Q: The target is a DRTGG domain-containing protein, with this sequence: MKVDEVAKLIDGIILSGKNLLDKIDVKTAFAADLMSDVLAYVESDNNDVILITGITNPQIVRTAEMLDIPVIIVARGKTVPKETINLADEKGIIIISTKNIVFTTSGILYTNGIKPAKIKPRGESTSSC

The starting minibinder is: NNLSNFLNSASSEDIQRFATELSKSIVNSPLSKKTKRRKMRMELEAVEYLDRGGVEEAIRVLRELKAEEGLSDEQIWLIDIMLEALEHKARQ

Modelled complex:
Amino acid sequence: MKVDEVAKLIDGIILSGKNLLDKIDVKTAFAADLMSDVLAYVESDNNDVILITGITNPQIVRTAEMLDIPVIIVARGKTVPKETINLADEKGIIIISTKNIVFTTSGILYTNGIKPAKIKPRGESTSSC
Amino acid sequence: NNLSNFLNSASSEDIQRFATELSKSIVNSPLSKKTKRRKMRMELEAVEYLDRGGVEEAIRVLRELKAEEGLSDEQIWLIDIMLEALEHKARQ
Repeated sequence: MKVDEVAKLIDGIILSGKNLLDKIDVKTAFAADLMSDVLAYVESDNNDVILITGITNPQIVRTAEMLDIPVIIVARGKTVPKETINLADEKGIIIISTKNIVFTTSGILYTNGIKPAKIKPRGESTSSC
Repeated sequence: NNLSNFLNSASSEDIQRFATELSKSIVNSPLSKKTKRRKMRMELEAVEYLDRGGVEEAIRVLRELKAEEGLSDEQIWLIDIMLEALEHKARQ
């Protein structure tokens, strides 16, 4: 799915990376408000992942950069600081703002063919309950 | 007195500023992507605990991060500043 189609589905406003909308295909999504969870679980070679979050600080962009995530959706119509937008533009990362909450955003994308992102395998090393 | 007032008044915003500098330093390190990812995860986990009022948990995670191999002097210095501010708050 092209990112411009994603933006239309979620009634999104493009905040950064407007020149990339028709050049990037996305297939999967991961929703989180804790960037430590994104870094813990999401596989790092996913250049087709959407990060869905309610967080607006620059760490969402640094997390996406670390994992080669091309698209961030900011939920609940939150104002994204200029610092975050500028960093995303510098790194070639698309930010889309939507008024939808995280659950609704995820549901719209899931019902339109976006799949859960691959997560890192959990070892069987846990020996206690 | 002025040092004590700074430590007492250190906000999560002040700690986040040091965490941002630490993130930038980790990203630019000559470390493997796997190692950078792990260190950044621990740093962000500590900040996330602090944002929820978990000062003791943030201290614990930062101490674990400081014990990691491959930290530069700059990274250790940034961690120590964050720890001093948080440990001062925890004693009050």

All structures and effects on binding here come from computer prediction, not laboratory measurement.

Are K to Q at binder position 33 and E to D at 45 likely to strengthen binding?

A: No, they probably weaken it. Q33 hydrogen-bonds to the backbone of target M66, and D45 to target S36, but K33's packing on M66 and salt bridge with target D68 disappear. That loss may outweigh the gains, though neither mutation is isolated. The starting design remains the template, the best so far.

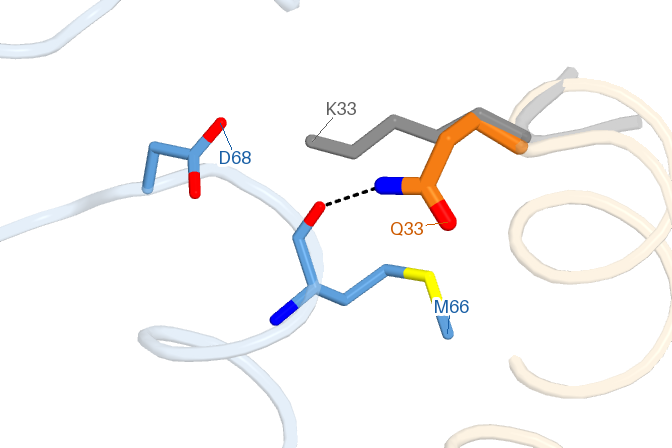
K to Q at 33 beside target M66 and D68, with the old side chain gray, the new one orange and target residues blue. In every panel, a dashed line is a polar contact in that particular model; only those that persist from model to model count as bonds in the text.

Q: Does E to D at position 48 hurt predicted binding?

A: Yes, it suffers. E48, on the binder's third helix, rests against target L34 and hydrogen-bonds to the backbone of M35 and S36, with a further bond to S36. Aspartate keeps the charge but loses the backbone bonds, probably because it is one carbon shorter.

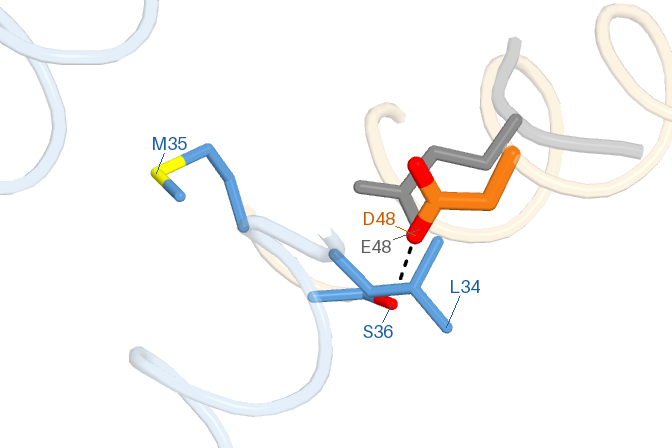
E to D at 48 with target L34, M35 and S36.

Q: Is E to Q at position 48 predicted to improve on the template?

A: No, it is a large step backward, with no reliable bound structure. Glutamine has glutamate's length but no charge, suggesting that those backbone bonds depend on a carboxylate.

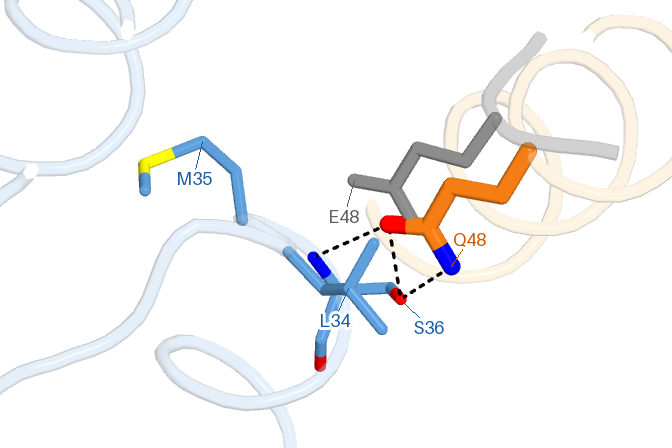
E to Q at 48 with target L34, M35 and S36.

Q: Is the mutant with E to A at position 48 expected to bind better?

A: No, it is a poorer binder in the prediction. Alanine only grazes target L34 and its side chain cannot hydrogen-bond, which fits a need for both reach and charge. The contacts don't explain why it fares less badly than glutamine.

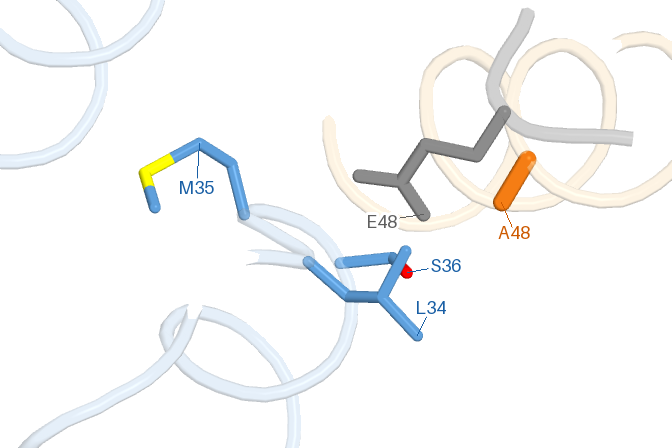
E to A at 48 with target L34, M35 and S36.

Q: What is the estimate for R to K at position 37 with E to I at 43?

A: Binding weakens greatly, by this estimate. R37 hydrogen-bonds to the backbone of target L39 and V42 and lies against L39, M66 and L67. Lysine retains M66 and L67 but loses those bonds, perhaps for lack of arginine's branched set of donors. I43 also gives up a faint contact with target Q59, so the blame may be shared.

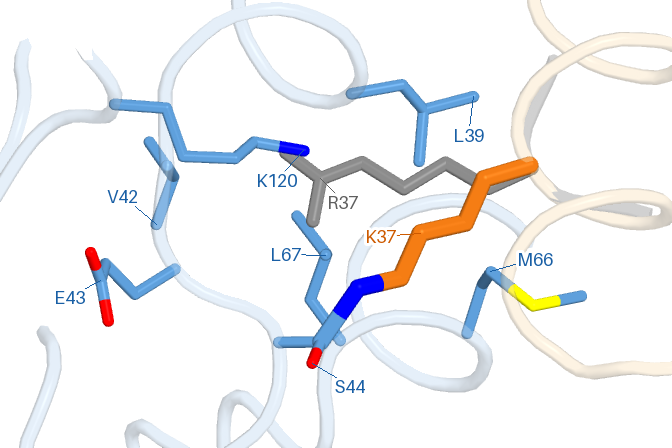
R to K at 37 with target residues including L39, V42, M66 and L67.

Q: Is K to Q at position 24 likely to strengthen binding?

A: No, it is probably neutral. On the binder's second helix, glutamine still lies against target R62 and replaces a close like charge with a hydrogen bond. That sounds favorable, but brings no clear gain, so the template stays.

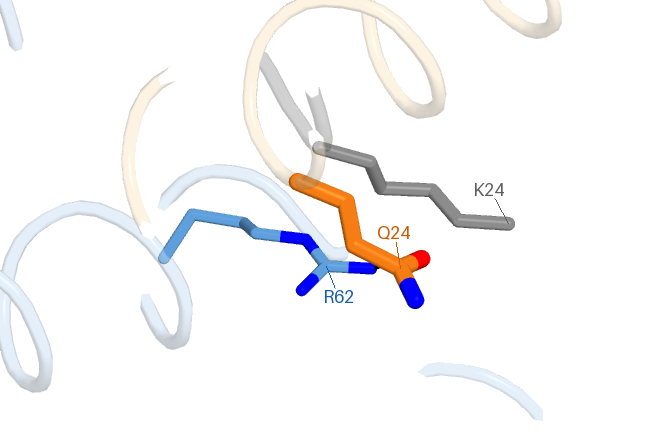
K to Q at 24 with target R62.

Q: Do R to S at position 41 and R to V at 52 hurt predicted binding?

A: Yes, it suffers. R41 stretches across target S36, L39 and A40, while serine packs only against L39, adding a bond to the S36 backbone. V52 loses a light touch on target L34. Reduced coverage at 41 is a plausible cause.

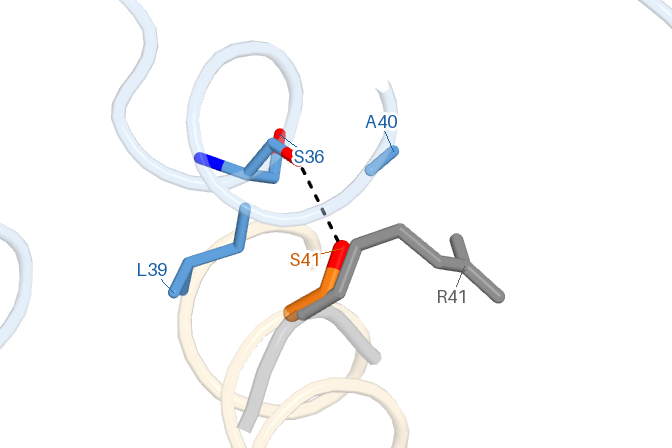
R to S at 41 with target S36, L39 and A40.

Q: Are V to D at position 27 and L to K at 44 a predicted improvement?

A: No, a major setback, and the binder sits differently. L44 lay against target M35 and Q59, and V27 brushed E65 and M66. Neither replacement holds a contact, possibly because charges suit these partly greasy surfaces poorly.

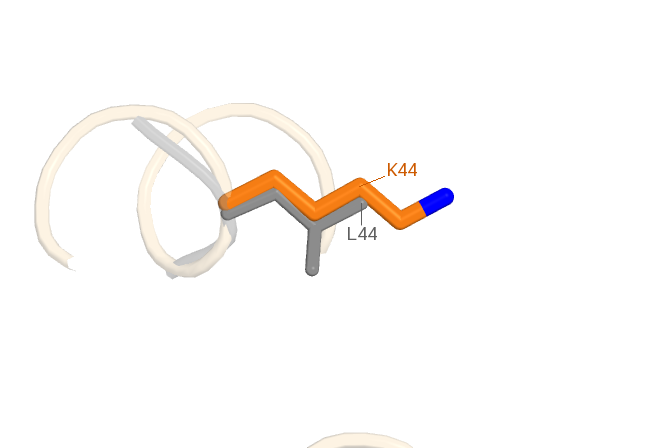
L to K at 44, with the old binder laid onto the new pose and no target residue near enough to draw.

Q: Does R to Q at position 52 make a better binder in the model?

A: No, they are on par. Both side chains merely skim target L34, so the charge here seems to matter little.

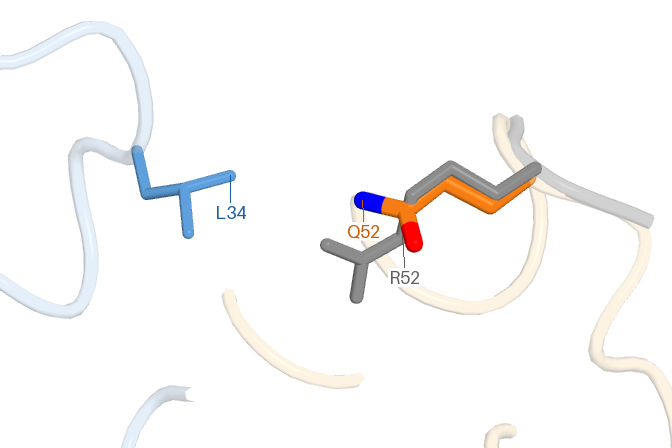
R to Q at 52 with target L34.

Q: Does L to F at position 44 strengthen, weaken or preserve binding?

A: It strengthens it, by this estimate. Phenylalanine keeps leucine's contacts with target M35 and Q59 and adds S36 and L39. The broad ring appears to fill this patch more completely. This mutant becomes the template.

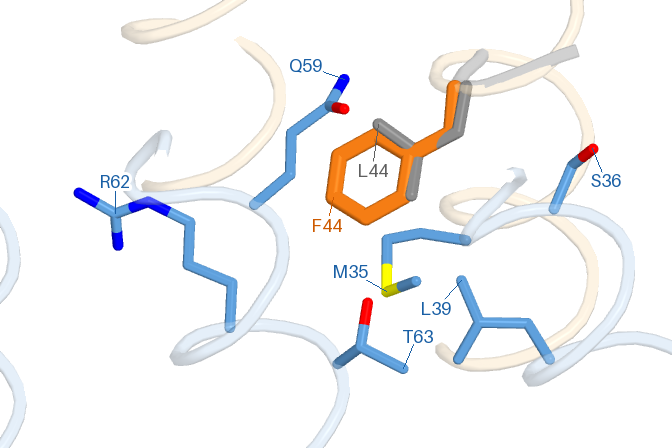
L to F at 44 with target residues including M35, S36, L39 and Q59.

Q: Are R to E at position 41 and F to D at 44 likely to strengthen binding?

A: No, they probably weaken it severely, and no trustworthy complex emerges. Both original residues cover target S36 and L39. Putting two acids there presumably sacrifices packing and makes burial costly, since charged groups must shed water.

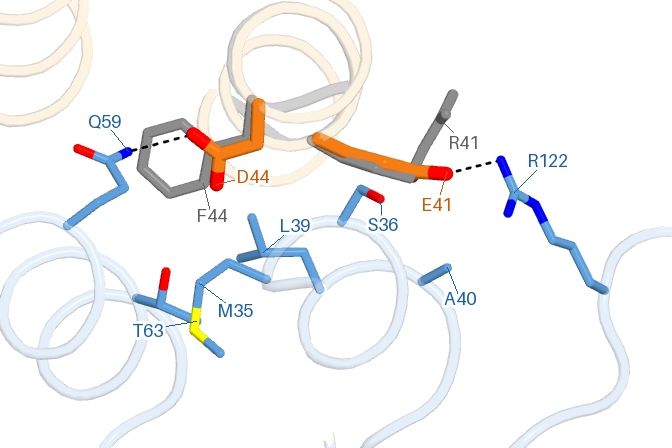
R to E at 41 and F to D at 44 with target residues including M35, S36, L39, A40 and Q59.

Q: Does E to Q at position 45 hurt predicted binding?

A: No, it is essentially neutral. Either residue has only a glancing contact with target S36. Binder M40 slips off target R62, at no evident cost.

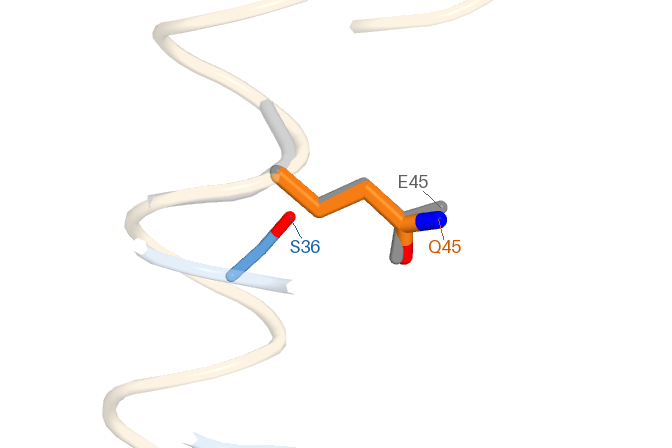
E to Q at 45 with target S36.

Q: Are T to D at position 20 and V to L at 27 predicted to beat the template?

A: Yes, they are an improvement. T20 hardly reached target R62, whereas D20 forms a salt bridge with it, despite the like charge of target E83 nearby. The longer L27 settles against target R62, E65 and M66. Binder S23 also packs against R62, and K24's charge is no longer close to it. Either mutation could be responsible, and both enter the template.

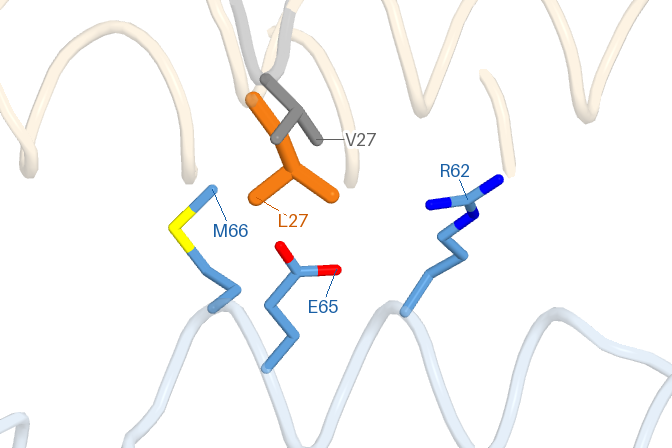
V to L at 27 with target R62, E65 and M66.

Q: Should K to R at position 33 with R to F at 41 give a better binder?

A: No, the prediction puts it level with the template. R33 preserves the salt bridge to target D68 and adds a backbone bond to M66. F41 covers target S36, L39 and A40 as arginine did, suggesting that bulk matters more there than positive charge.

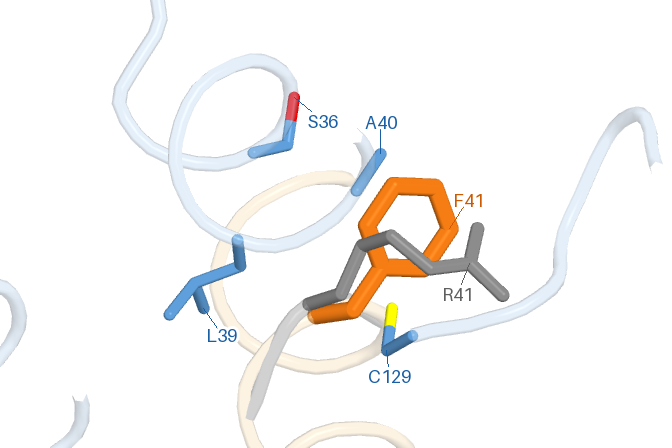
R to F at 41 with target S36, L39, A40 and C129.

Q: What is the estimate for R to N at position 38?

A: Binding is preserved, by this estimate. Neither residue makes lasting contact with the target, so there is little to lose or gain.

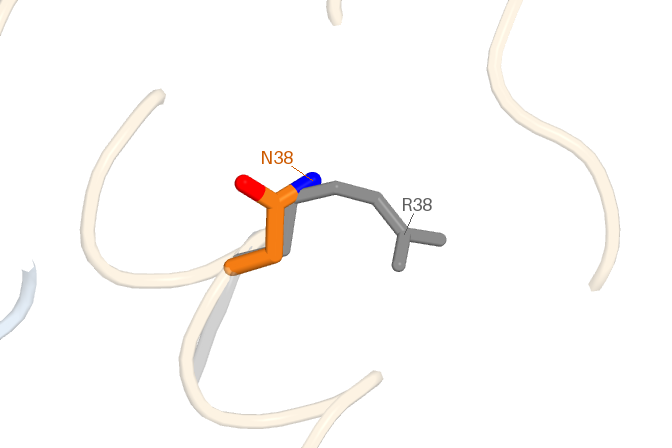
R to N at 38, with no target residue near enough to draw.

Q: Are M to R at position 40 and E to Y at 48 likely to strengthen binding?

A: No, they probably weaken it sharply, leaving no dependable binding arrangement. M40 lay against target R62 and M66, where arginine could bring like charges together. Tyrosine removes the carboxylate that bonds to target M35 and S36. Earlier changes at 48 suggest this alone could be damaging.

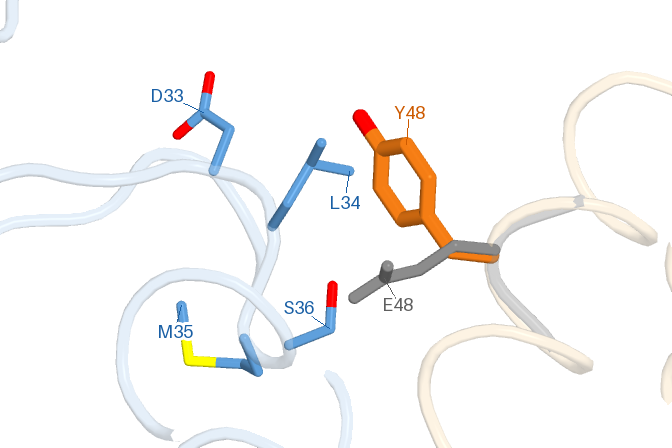
E to Y at 48 near target L34, M35 and S36, with the mutant laid onto the earlier design's pose.

Q: Do L to S at position 27 and E to D at 45 hurt predicted binding?

A: Yes, it suffers. Serine gives up leucine's packing on target R62, E65 and M66, just brushing E65, while D45 gains a bond to target S36. Lost packing is a likely cause, but D45 appears in both this and an earlier weaker mutant and cannot be cleared.

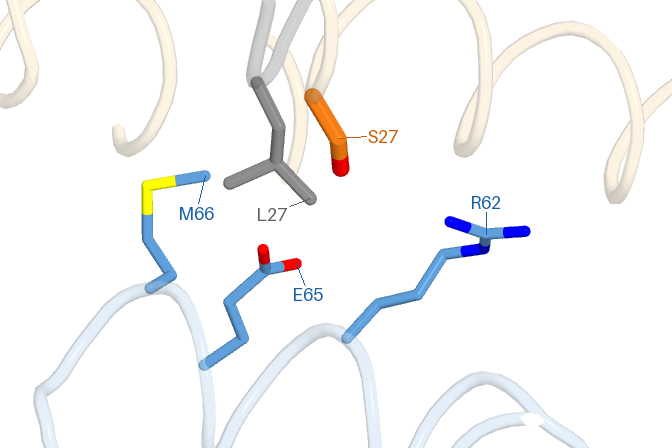
L to S at 27 with target R62, E65 and M66.

Q: Are K to R at position 24 and K to A at 36 a predicted improvement?

A: No, they come out roughly equal. R24 still rests on target R62, now with like charges close. Binder A36 keeps contact with target M66, although K33 loses its own. Neither mutated lysine appears essential.

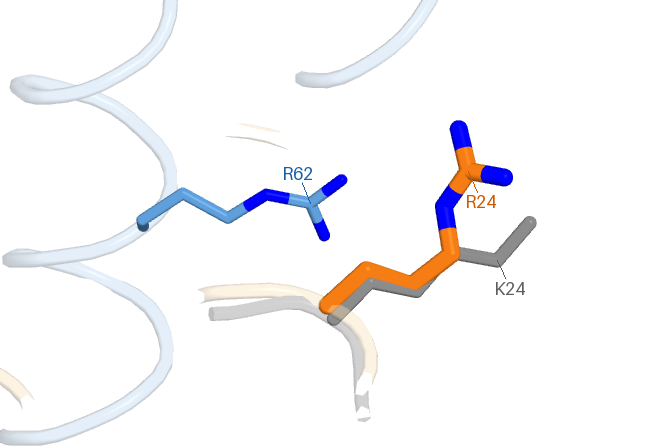
K to R at 24 with target R62.

Q: Which design is best overall?

A: The one carrying T to D at 20, V to L at 27 and L to F at 44. It is predicted to bind far better than the start, with a confidently modelled interface: NNLSNFLNSASSEDIQRFADELSKSILNSPLSKKTKRRKMRMEFEAVEYLDRGGVEEAIRVLRELKAEEGLSDEQIWLIDIMLEALEHKARQ

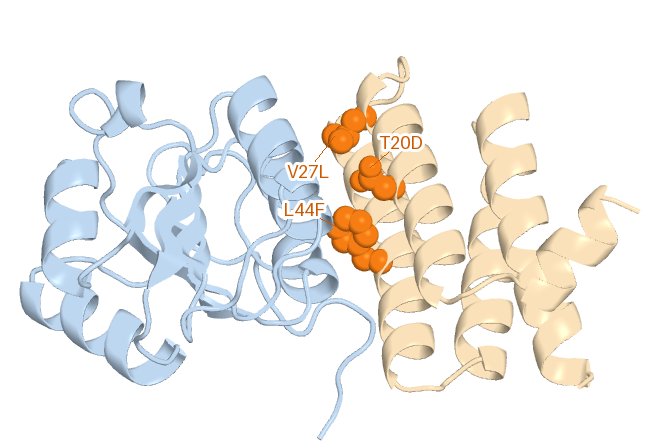
The final complex, with the target pale blue, the binder pale orange and side chains that differ from the start as orange spheres.

Q: What does this target want from a binder?

A: The predictions favor glutamate at 48, bonding to the backbone of target M35 and S36, and a large hydrophobic ring at 44, covering M35 through L39. Evidence from paired mutations also favors arginine at 37 for the backbone of target L39 and V42, bulk at 41, and a positive residue at 33 facing target D68. Around target R62 and M66, they favor aspartate at 20 together with leucine at 27, with methionine retained at 40.

Binder positions 24, 36, 38 and 52 appear tolerant. The changes to avoid are shortening or neutralizing E48 and, less certainly, placing charges at 27 or 44 or shrinking 27 or 41. An extra hydrogen bond does not reliably make up for lost packing in these predictions.